# Fitting a nanobody to a PTS EIIB domain

The surface this nanobody covers is a patch of loops and strands bordered by helices. It belongs to a PTS EIIB type-1 domain-containing protein from Bacillota. Every structure and binding effect described here is predicted by computation, and none is measured in a laboratory.

Target sequence: MAYKELARKIVENVGGKENVRSVVHCITRLRFKLKDEGKANTEVLKNMDGVVTVMKSGGQYQVVIGNHVPDVFEAVVKEGGFETSTSQSPEDDSNDSDQSLLSRAIDTI

Starting nanobody: QLQLVESGGGLVQAGGSMRLSCAASRNIIDYTMGWHRQAPGKQRELVAKIFEQFTNYADSVKGRFTISRDNTKNTVYLQMNSLKVEDTAVYYCAARYGIYGPTYWGQGTQVTVSS

Predicted complex (target, then binder):
Amino acid sequence: MAYKELARKIVENVGGKENVRSVVHCITRLRFKLKDEGKANTEVLKNMDGVVTVMKSGGQYQVVIGNHVPDVFEAVVKEGGFETSTSQSPEDDSNDSDQSLLSRAIDTI
Amino acid sequence: QLQLVESGGGLVQAGGSMRLSCAASRNIIDYTMGWHRQAPGKQRELVAKIFEQFTNYADSVKGRFTISRDNTKNTVYLQMNSLKVEDTAVYYCAARYGIYGPTYWGQGTQVTVSS
């Protein structure tokens, strides 16, 4: 369960699972849309082992993980109880390498 | 096994500048690299970390210190400007590949800032 505890701490420090509208990831980052960014503990996240930094960009609360972000993402989805609405294949067309993977989106609310 | 060797420390007057280097024994492109420091009687604290273009700094050093890396030389740098007596510490280079893998530490380099 190498990533379970990191994922639990991430979900807690973004304001809990109820504060998460959606989460997706790219190669190096978790990208959250939060209901209230004021509930997130940004300084705690920045100081966590396994987190490089936190950025806010494009309406997203981004937690930079670096390597292993897909494994961390899977653990975050499990710890938050988020449902992956794209549990069938990711987008069949992976033609844009700097585009985020298809949203593994979670229920709104 | 990754080995890290710091250099560039020494004595500097307050307001001065100093650049620390950390040479790695192998390729560091996939590592999160960082600088930590430990002042006498205090706990080791994070100063800065870097992965690719992403950086993070302790509030006490923001705007004064810059972390950078040269992957072709397997080297990480800490440029320290506007040094204060409070920056006096042993500075350690750190590297981490995975979340549950070990953190590799250098032996440290002393930085002493005199008033």

Residues are numbered sequentially along each chain, not by an antibody scheme. Each trial mutates the running best, which is initially the starting nanobody.

## Trial 1

Problem: Briefly, what does T to I at position 32, in CDR1, do for binding?

Solution: It improves predicted binding and joins the running best. The starting design has no reliable placement, whereas the variant settles with its I32 against target V52. Replacing a hydroxyl-bearing side chain with a larger hydrocarbon probably suits this nonpolar partner.

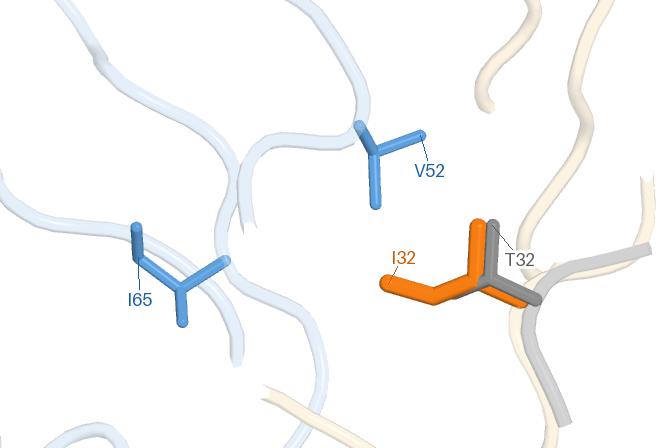
T to I at position 32 near target V52 and I65, with the old side chain gray, the new one orange and target residues blue. The close-ups each come from a single predicted structure, whose polar contacts are dashed; the text counts only contacts that most of the models share.

## Trial 2

Problem: Does F to L at position 51, in CDR2, make this a weaker binder?

Solution: Yes, a far weaker one is predicted, so F stays. Its ring lies against target V52, G66 and N67, and with leucine no convincing pose emerges. A broad, flat side chain may be needed to span them.

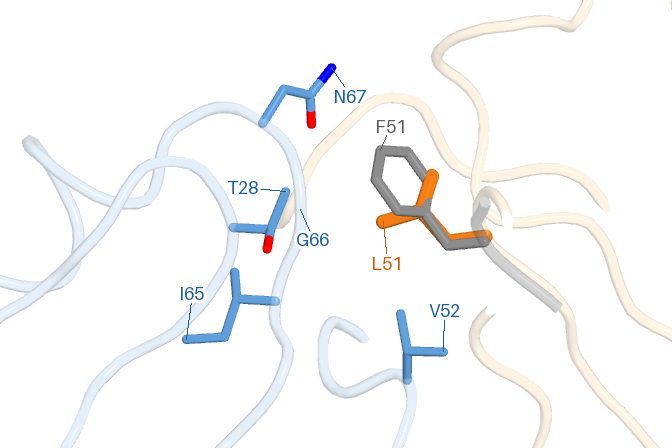
F to L at position 51, with target T28, V52, I65, G66 and N67.

## Trial 3

Problem: What consequence does G to V at position 98, in CDR3, have for binding?

Solution: Modelled binding becomes much weaker, and glycine is kept. It only grazes target N67 and H68, yet valine leaves the pose unresolved. Perhaps the loop needs a bend that a branched residue resists.

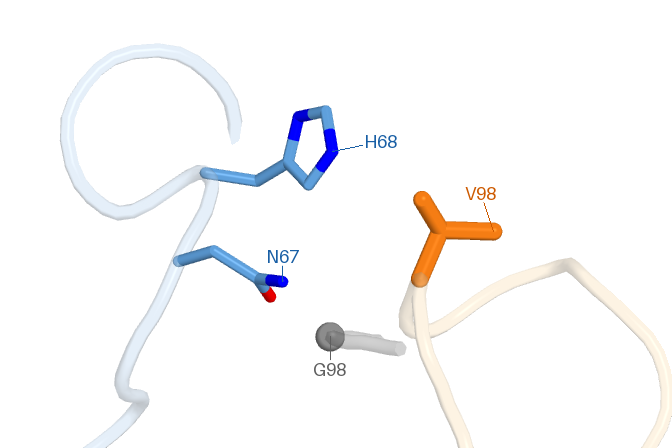
G to V at position 98, with target N67 and H68.

## Trial 4

Problem: Which word describes the effect of Y to G at position 100, in CDR3?

Solution: Decline, according to the prediction, so the mutation is dropped. Tyrosine rests on target A2 and Y3. Glycine offers no side chain to replace that packing, which may be why the placement becomes uncertain.

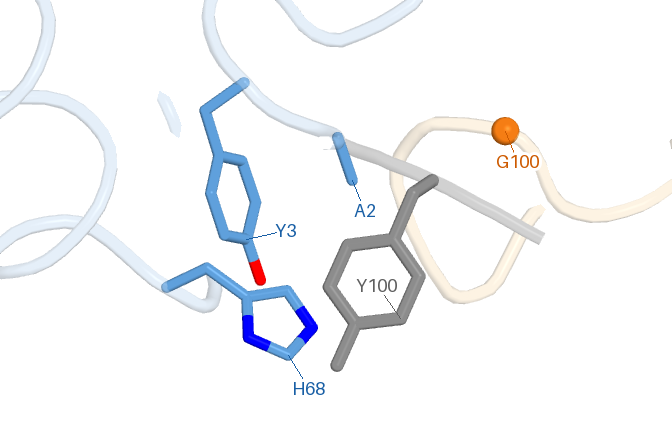
Y to G at position 100, with target A2, Y3 and H68.

## Trial 5

Problem: Gain, loss or no change from N to V at position 56, in CDR2, with G to N at position 98?

Solution: A large predicted loss, and neither is kept. Binder N56 hydrogen-bonds to the target backbone at K46 and V52, which valine's side chain cannot do. The variant has no dependable pose, but losing the glycine beside target N67 and H68 could also be responsible.

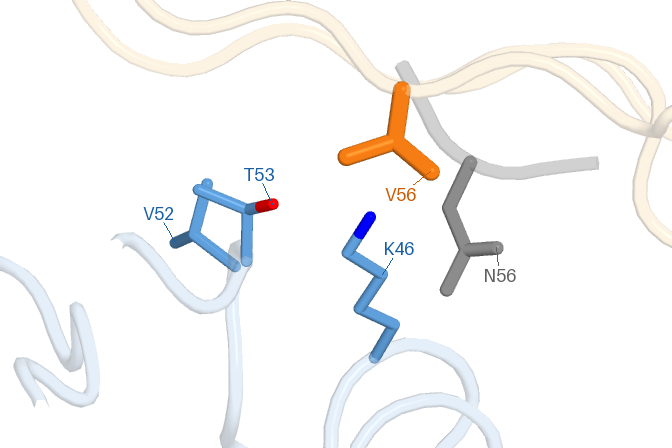
N to V at position 56, with target K46, V52 and T53.

## Trial 6

Problem: In brief, how do Y to H at position 97 and Y to P at position 100 affect binding?

Solution: They improve computed binding, and both carry forward. Binder Y97 only brushes target N67 and H68. Histidine sits against both, hydrogen-bonding to H68 and, through its backbone, to N67. Proline retains contact with target Y3 and may stiffen CDR3, though neither mutation can be credited alone.

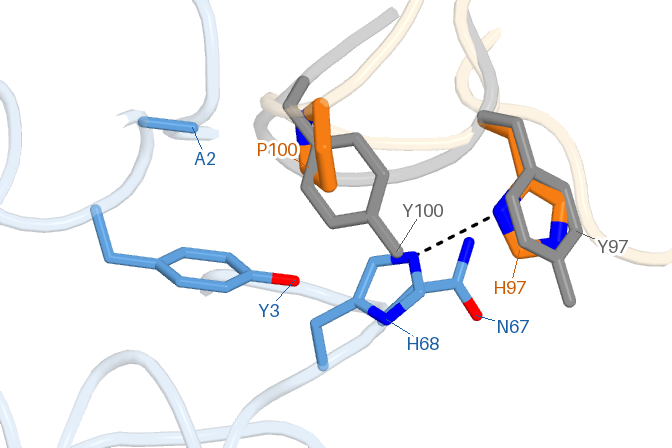
Y to P at position 100 and Y to H at position 97, with target A2, Y3, N67 and H68.

## Trial 7

Problem: Might K to S at position 49, in CDR2, weaken the binder?

Solution: Yes, severely in the prediction, so lysine remains. It hydrogen-bonds to the target backbone at K46, M48 and V51 and lies along V52. Serine, which yields no credible pose, is probably too short to reach those carbonyls.

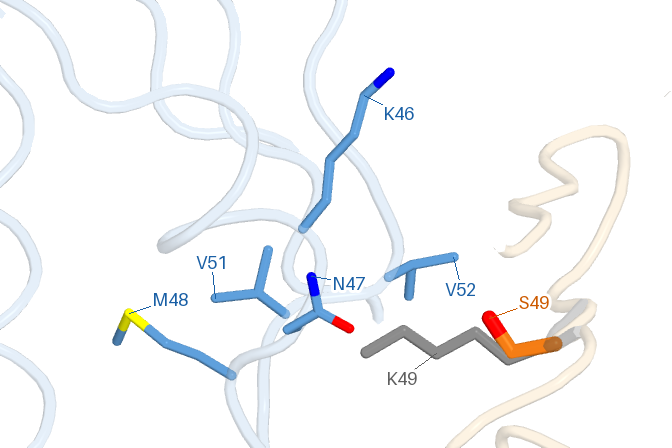
K to S at position 49, laid onto the earlier design's pose, with target K46, N47, M48, V51 and V52.

## Trial 8

Problem: What follows for binding from R to S at position 96, in CDR3?

Solution: Predicted binding becomes stronger, and serine enters the running best. Arginine skims target D49 and G50, while serine makes no consistent contact, so the contacts do not explain the gain.

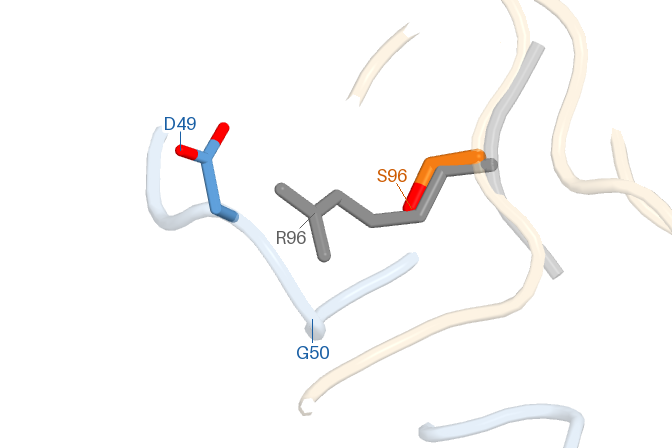
R to S at position 96, with target D49 and G50.

## Trial 9

Problem: What results from F to W at position 51 with P to A at position 100?

Solution: Decline, predicted to be steep, so both are discarded. Tryptophan keeps phenylalanine's partners and adds target T28, but alanine loses proline's hold on target A2 and Y3. Binder I99 now meets that Y3, while binder D30 and H97 lose their backbone hydrogen bonds to target N67. Either mutation could be shifting the loops.

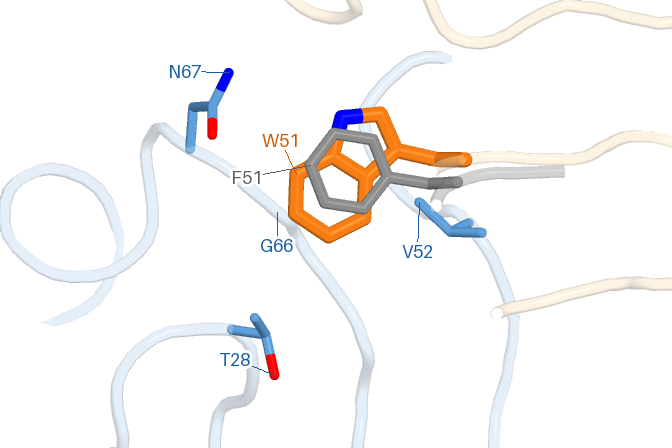
F to W at position 51, with target T28, V52, G66 and N67.

## Trial 10

Problem: Gain, loss or no change from I to L at position 32, E to L at position 52 and I to L at position 99?

Solution: A computed loss, and the running best stands. Position 32 still meets target V52, and position 52 still grazes target T28. Position 99 keeps target L6 and D49, adding G50 and a backbone hydrogen bond to Y3. These contacts leave the loss unexplained.

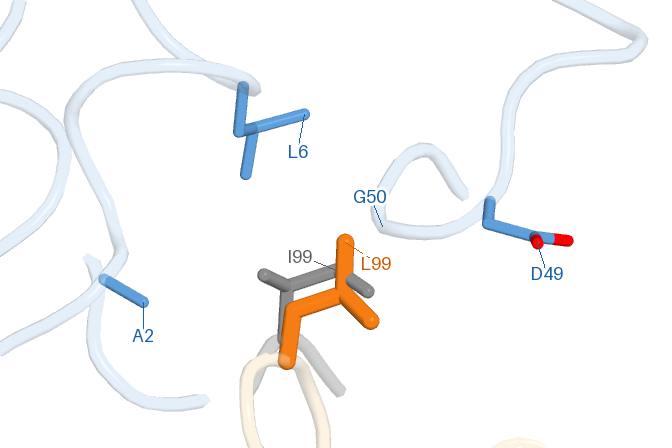
I to L at position 99, with target A2, L6, D49 and G50.

## Trial 11

Problem: Briefly, what does H to S at position 97 do to binding?

Solution: It impairs modelled binding, so histidine stays. Hydrogen bonds to target N67 and H68 give way to a glancing touch on H68, and neighbouring contacts rearrange. Serine seems too small to engage this target loop.

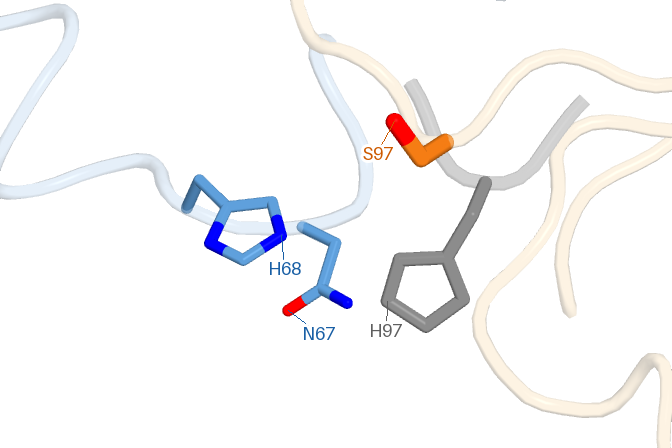
H to S at position 97, with target N67 and H68.

## Trial 12

Problem: Would P to G at position 100 give a weaker binder?

Solution: Yes, a much weaker one is expected, and proline is retained. Contact from this position to target A2 and Y3 disappears, although binder I99 picks up Y3. Binder H97 also lets go of target N67, and binder N56 stops packing against target K46. This spread suggests that proline helps hold CDR3 in shape.

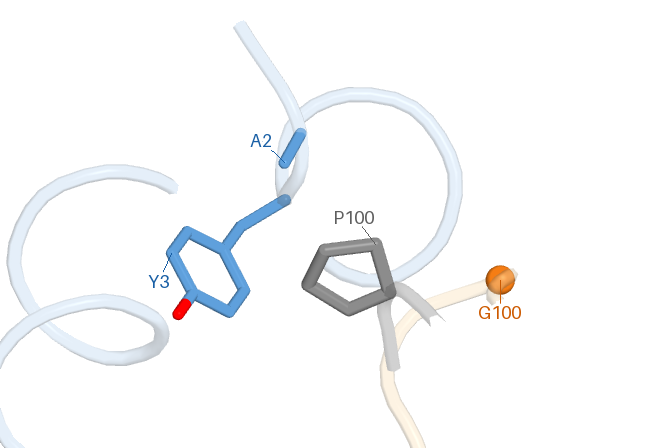
P to G at position 100, with target A2 and Y3.

## Trial 13

Problem: What consequence do I to T at position 32, P to E at position 100 and P to G at position 102 have?

Solution: Predicted binding becomes weaker, and none is adopted. Threonine scarcely reaches isoleucine's partner, target V52, and glutamate keeps target A2 but loses Y3. Position 102 has no lasting contact either way. Reduced packing is a plausible cause, but the mutations cannot be separated.

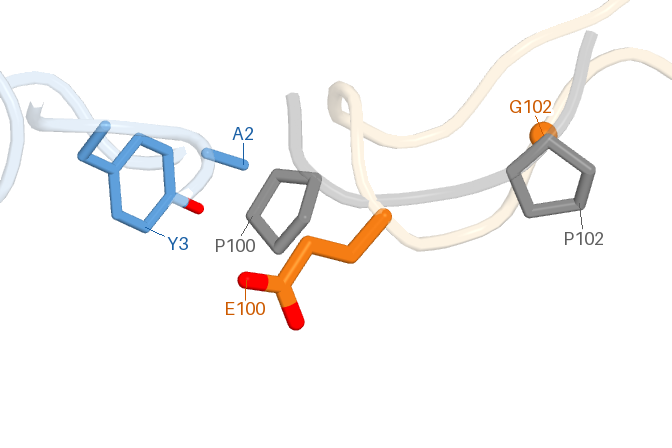
P to E at position 100 and P to G at position 102, with target A2 and Y3.

## Trial 14

Problem: What word sums up T to V at position 55 with H to W at position 97?

Solution: Decline, a large one in the model, so neither survives. Position 55 brushes target T53 before and after. Tryptophan keeps a backbone hydrogen bond to target H68 but loses histidine's other bond there and its contact with target N67. The bulkier ring may fit poorly, though it is not tested alone.

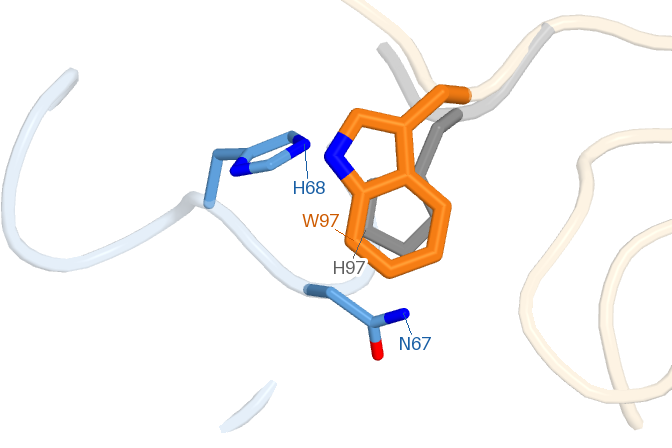
H to W at position 97, with target N67 and H68.

## Trial 15

Problem: Gain, loss or no change from N to W at position 56?

Solution: A heavy predicted loss, so asparagine remains. It nestles against target K46 and T53 while bonding to the target backbone, and tryptophan gives no trustworthy pose. The site appears to need a compact amide.

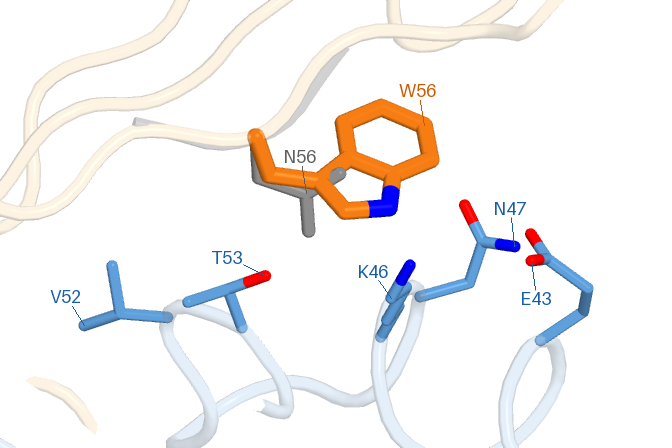
N to W at position 56, with target E43, K46, N47, V52 and T53.

## Trial 16

Problem: In short, how do E to N at position 52 and N to S at position 56 affect binding?

Solution: They greatly impair computed binding and are dropped. Position 52 loses its faint contact with target T28. Serine still meets target T53 but forms no hydrogen bonds to the backbone of K46 and V52, suggesting that polarity without asparagine's reach is insufficient. Position 52 may also contribute.

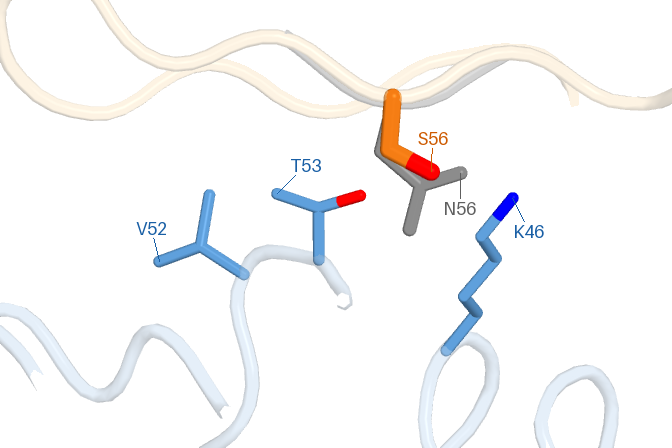
N to S at position 56, with target K46, V52 and T53.

## Trial 17

Problem: Is the binder weaker with I to V at position 28, I to R at position 29 and D to T at position 30?

Solution: It is predicted to be stronger, in fact, and all three CDR1 mutations carry forward. Positions 28 and 29 have no stable target contact before or after, and position 30 keeps its backbone hydrogen bond to target N67. The contacts offer no explanation.

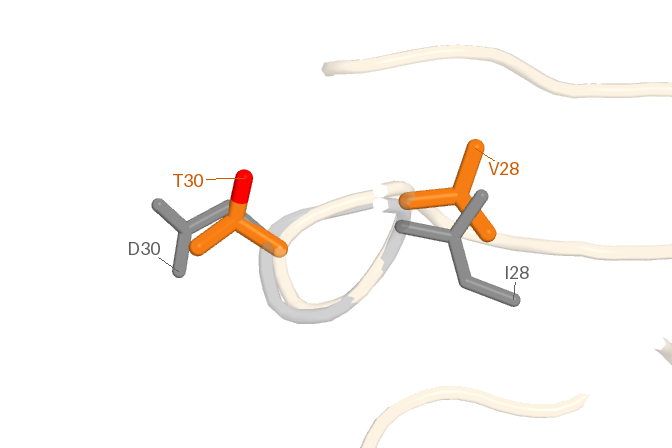
D to T at position 30 and I to V at position 28, with no target residue close enough to draw.

## Trial 18

Problem: What happens to binding with F to M at position 51 and Y to N at position 57?

Solution: Modelled binding becomes weaker, and the running best is unchanged. Methionine keeps target V52 and G66 but misses N67, while position 57 loses a light touch on target K46. This fits a preference for phenylalanine's ring, although either mutation may matter.

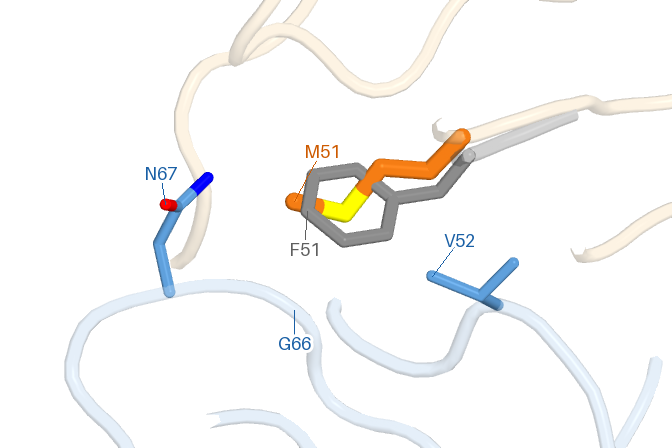
F to M at position 51, the old binder laid onto the new pose, with target V52, G66 and N67.

## Trial 19

Problem: What comes of I to Q at position 99 with P to G at position 102?

Solution: Improvement, as computed, and both are kept. Position 99 moves from target D49 to Y3, while position 102 still lacks a persistent contact. Binder S96 gains a hydrogen bond to target D49, and binder I32 reaches target G50. Target N67 loses its hydrogen bonds with binder T30 and H97, though T30 now rests against it. CDR3 seems to resettle, through either mutation or both.

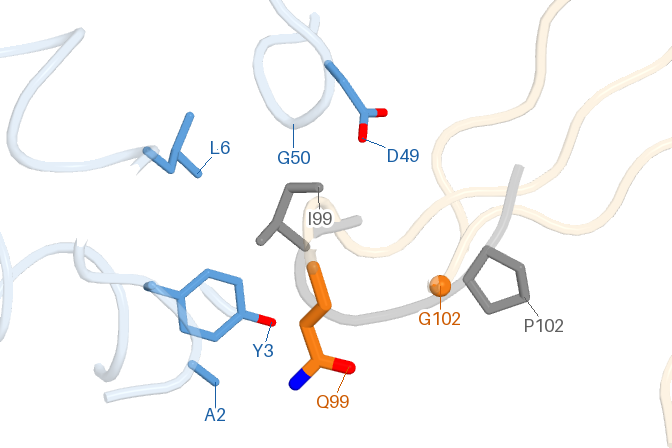
I to Q at position 99 and P to G at position 102, with target A2, Y3, L6, D49 and G50.

## What this target wants

The design from trial 19 is the overall best, with a confidently modelled interface and far better predicted binding than the start.

Final nanobody: QLQLVESGGGLVQAGGSMRLSCAASRNVRTYIMGWHRQAPGKQRELVAKIFEQFTNYADSVKGRFTISRDNTKNTVYLQMNSLKVEDTAVYYCAASHGQPGGTYWGQGTQVTVSS

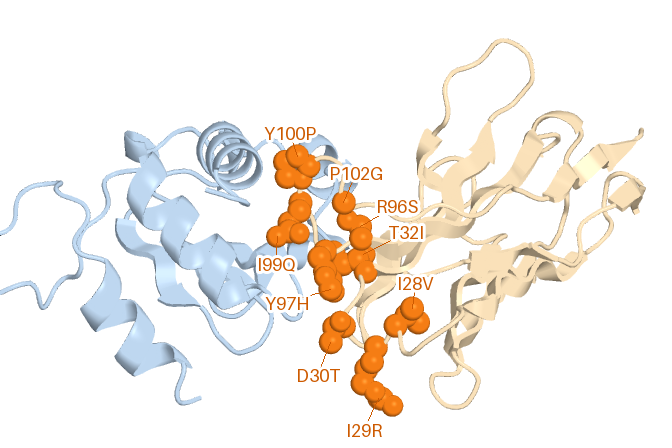
The whole final complex, with the target pale blue, the binder pale orange and side chains that differ from the start as orange spheres.

The predictions favor nonpolar packing around target V52, supplied by binder I32 and F51, with binder F54 covering target R29, M55 and V64 nearby. They also favor side chains that can hydrogen-bond to the target backbone between K46 and V52: a long lysine at binder position 49 and a compact asparagine at 56.

In CDR3, they favor a small serine at 96 near target D49, histidine at 97 beside target H68, glycine at 98 and proline at 100. Glutamine at 99 meets target Y3, but is supported only together with glycine at 102.

They disfavor shortening binder K49, replacing binder F51, N56 or H97, adding a branched side chain at 98, and putting glycine at 100. Extra contacts alone do not ensure better predicted binding.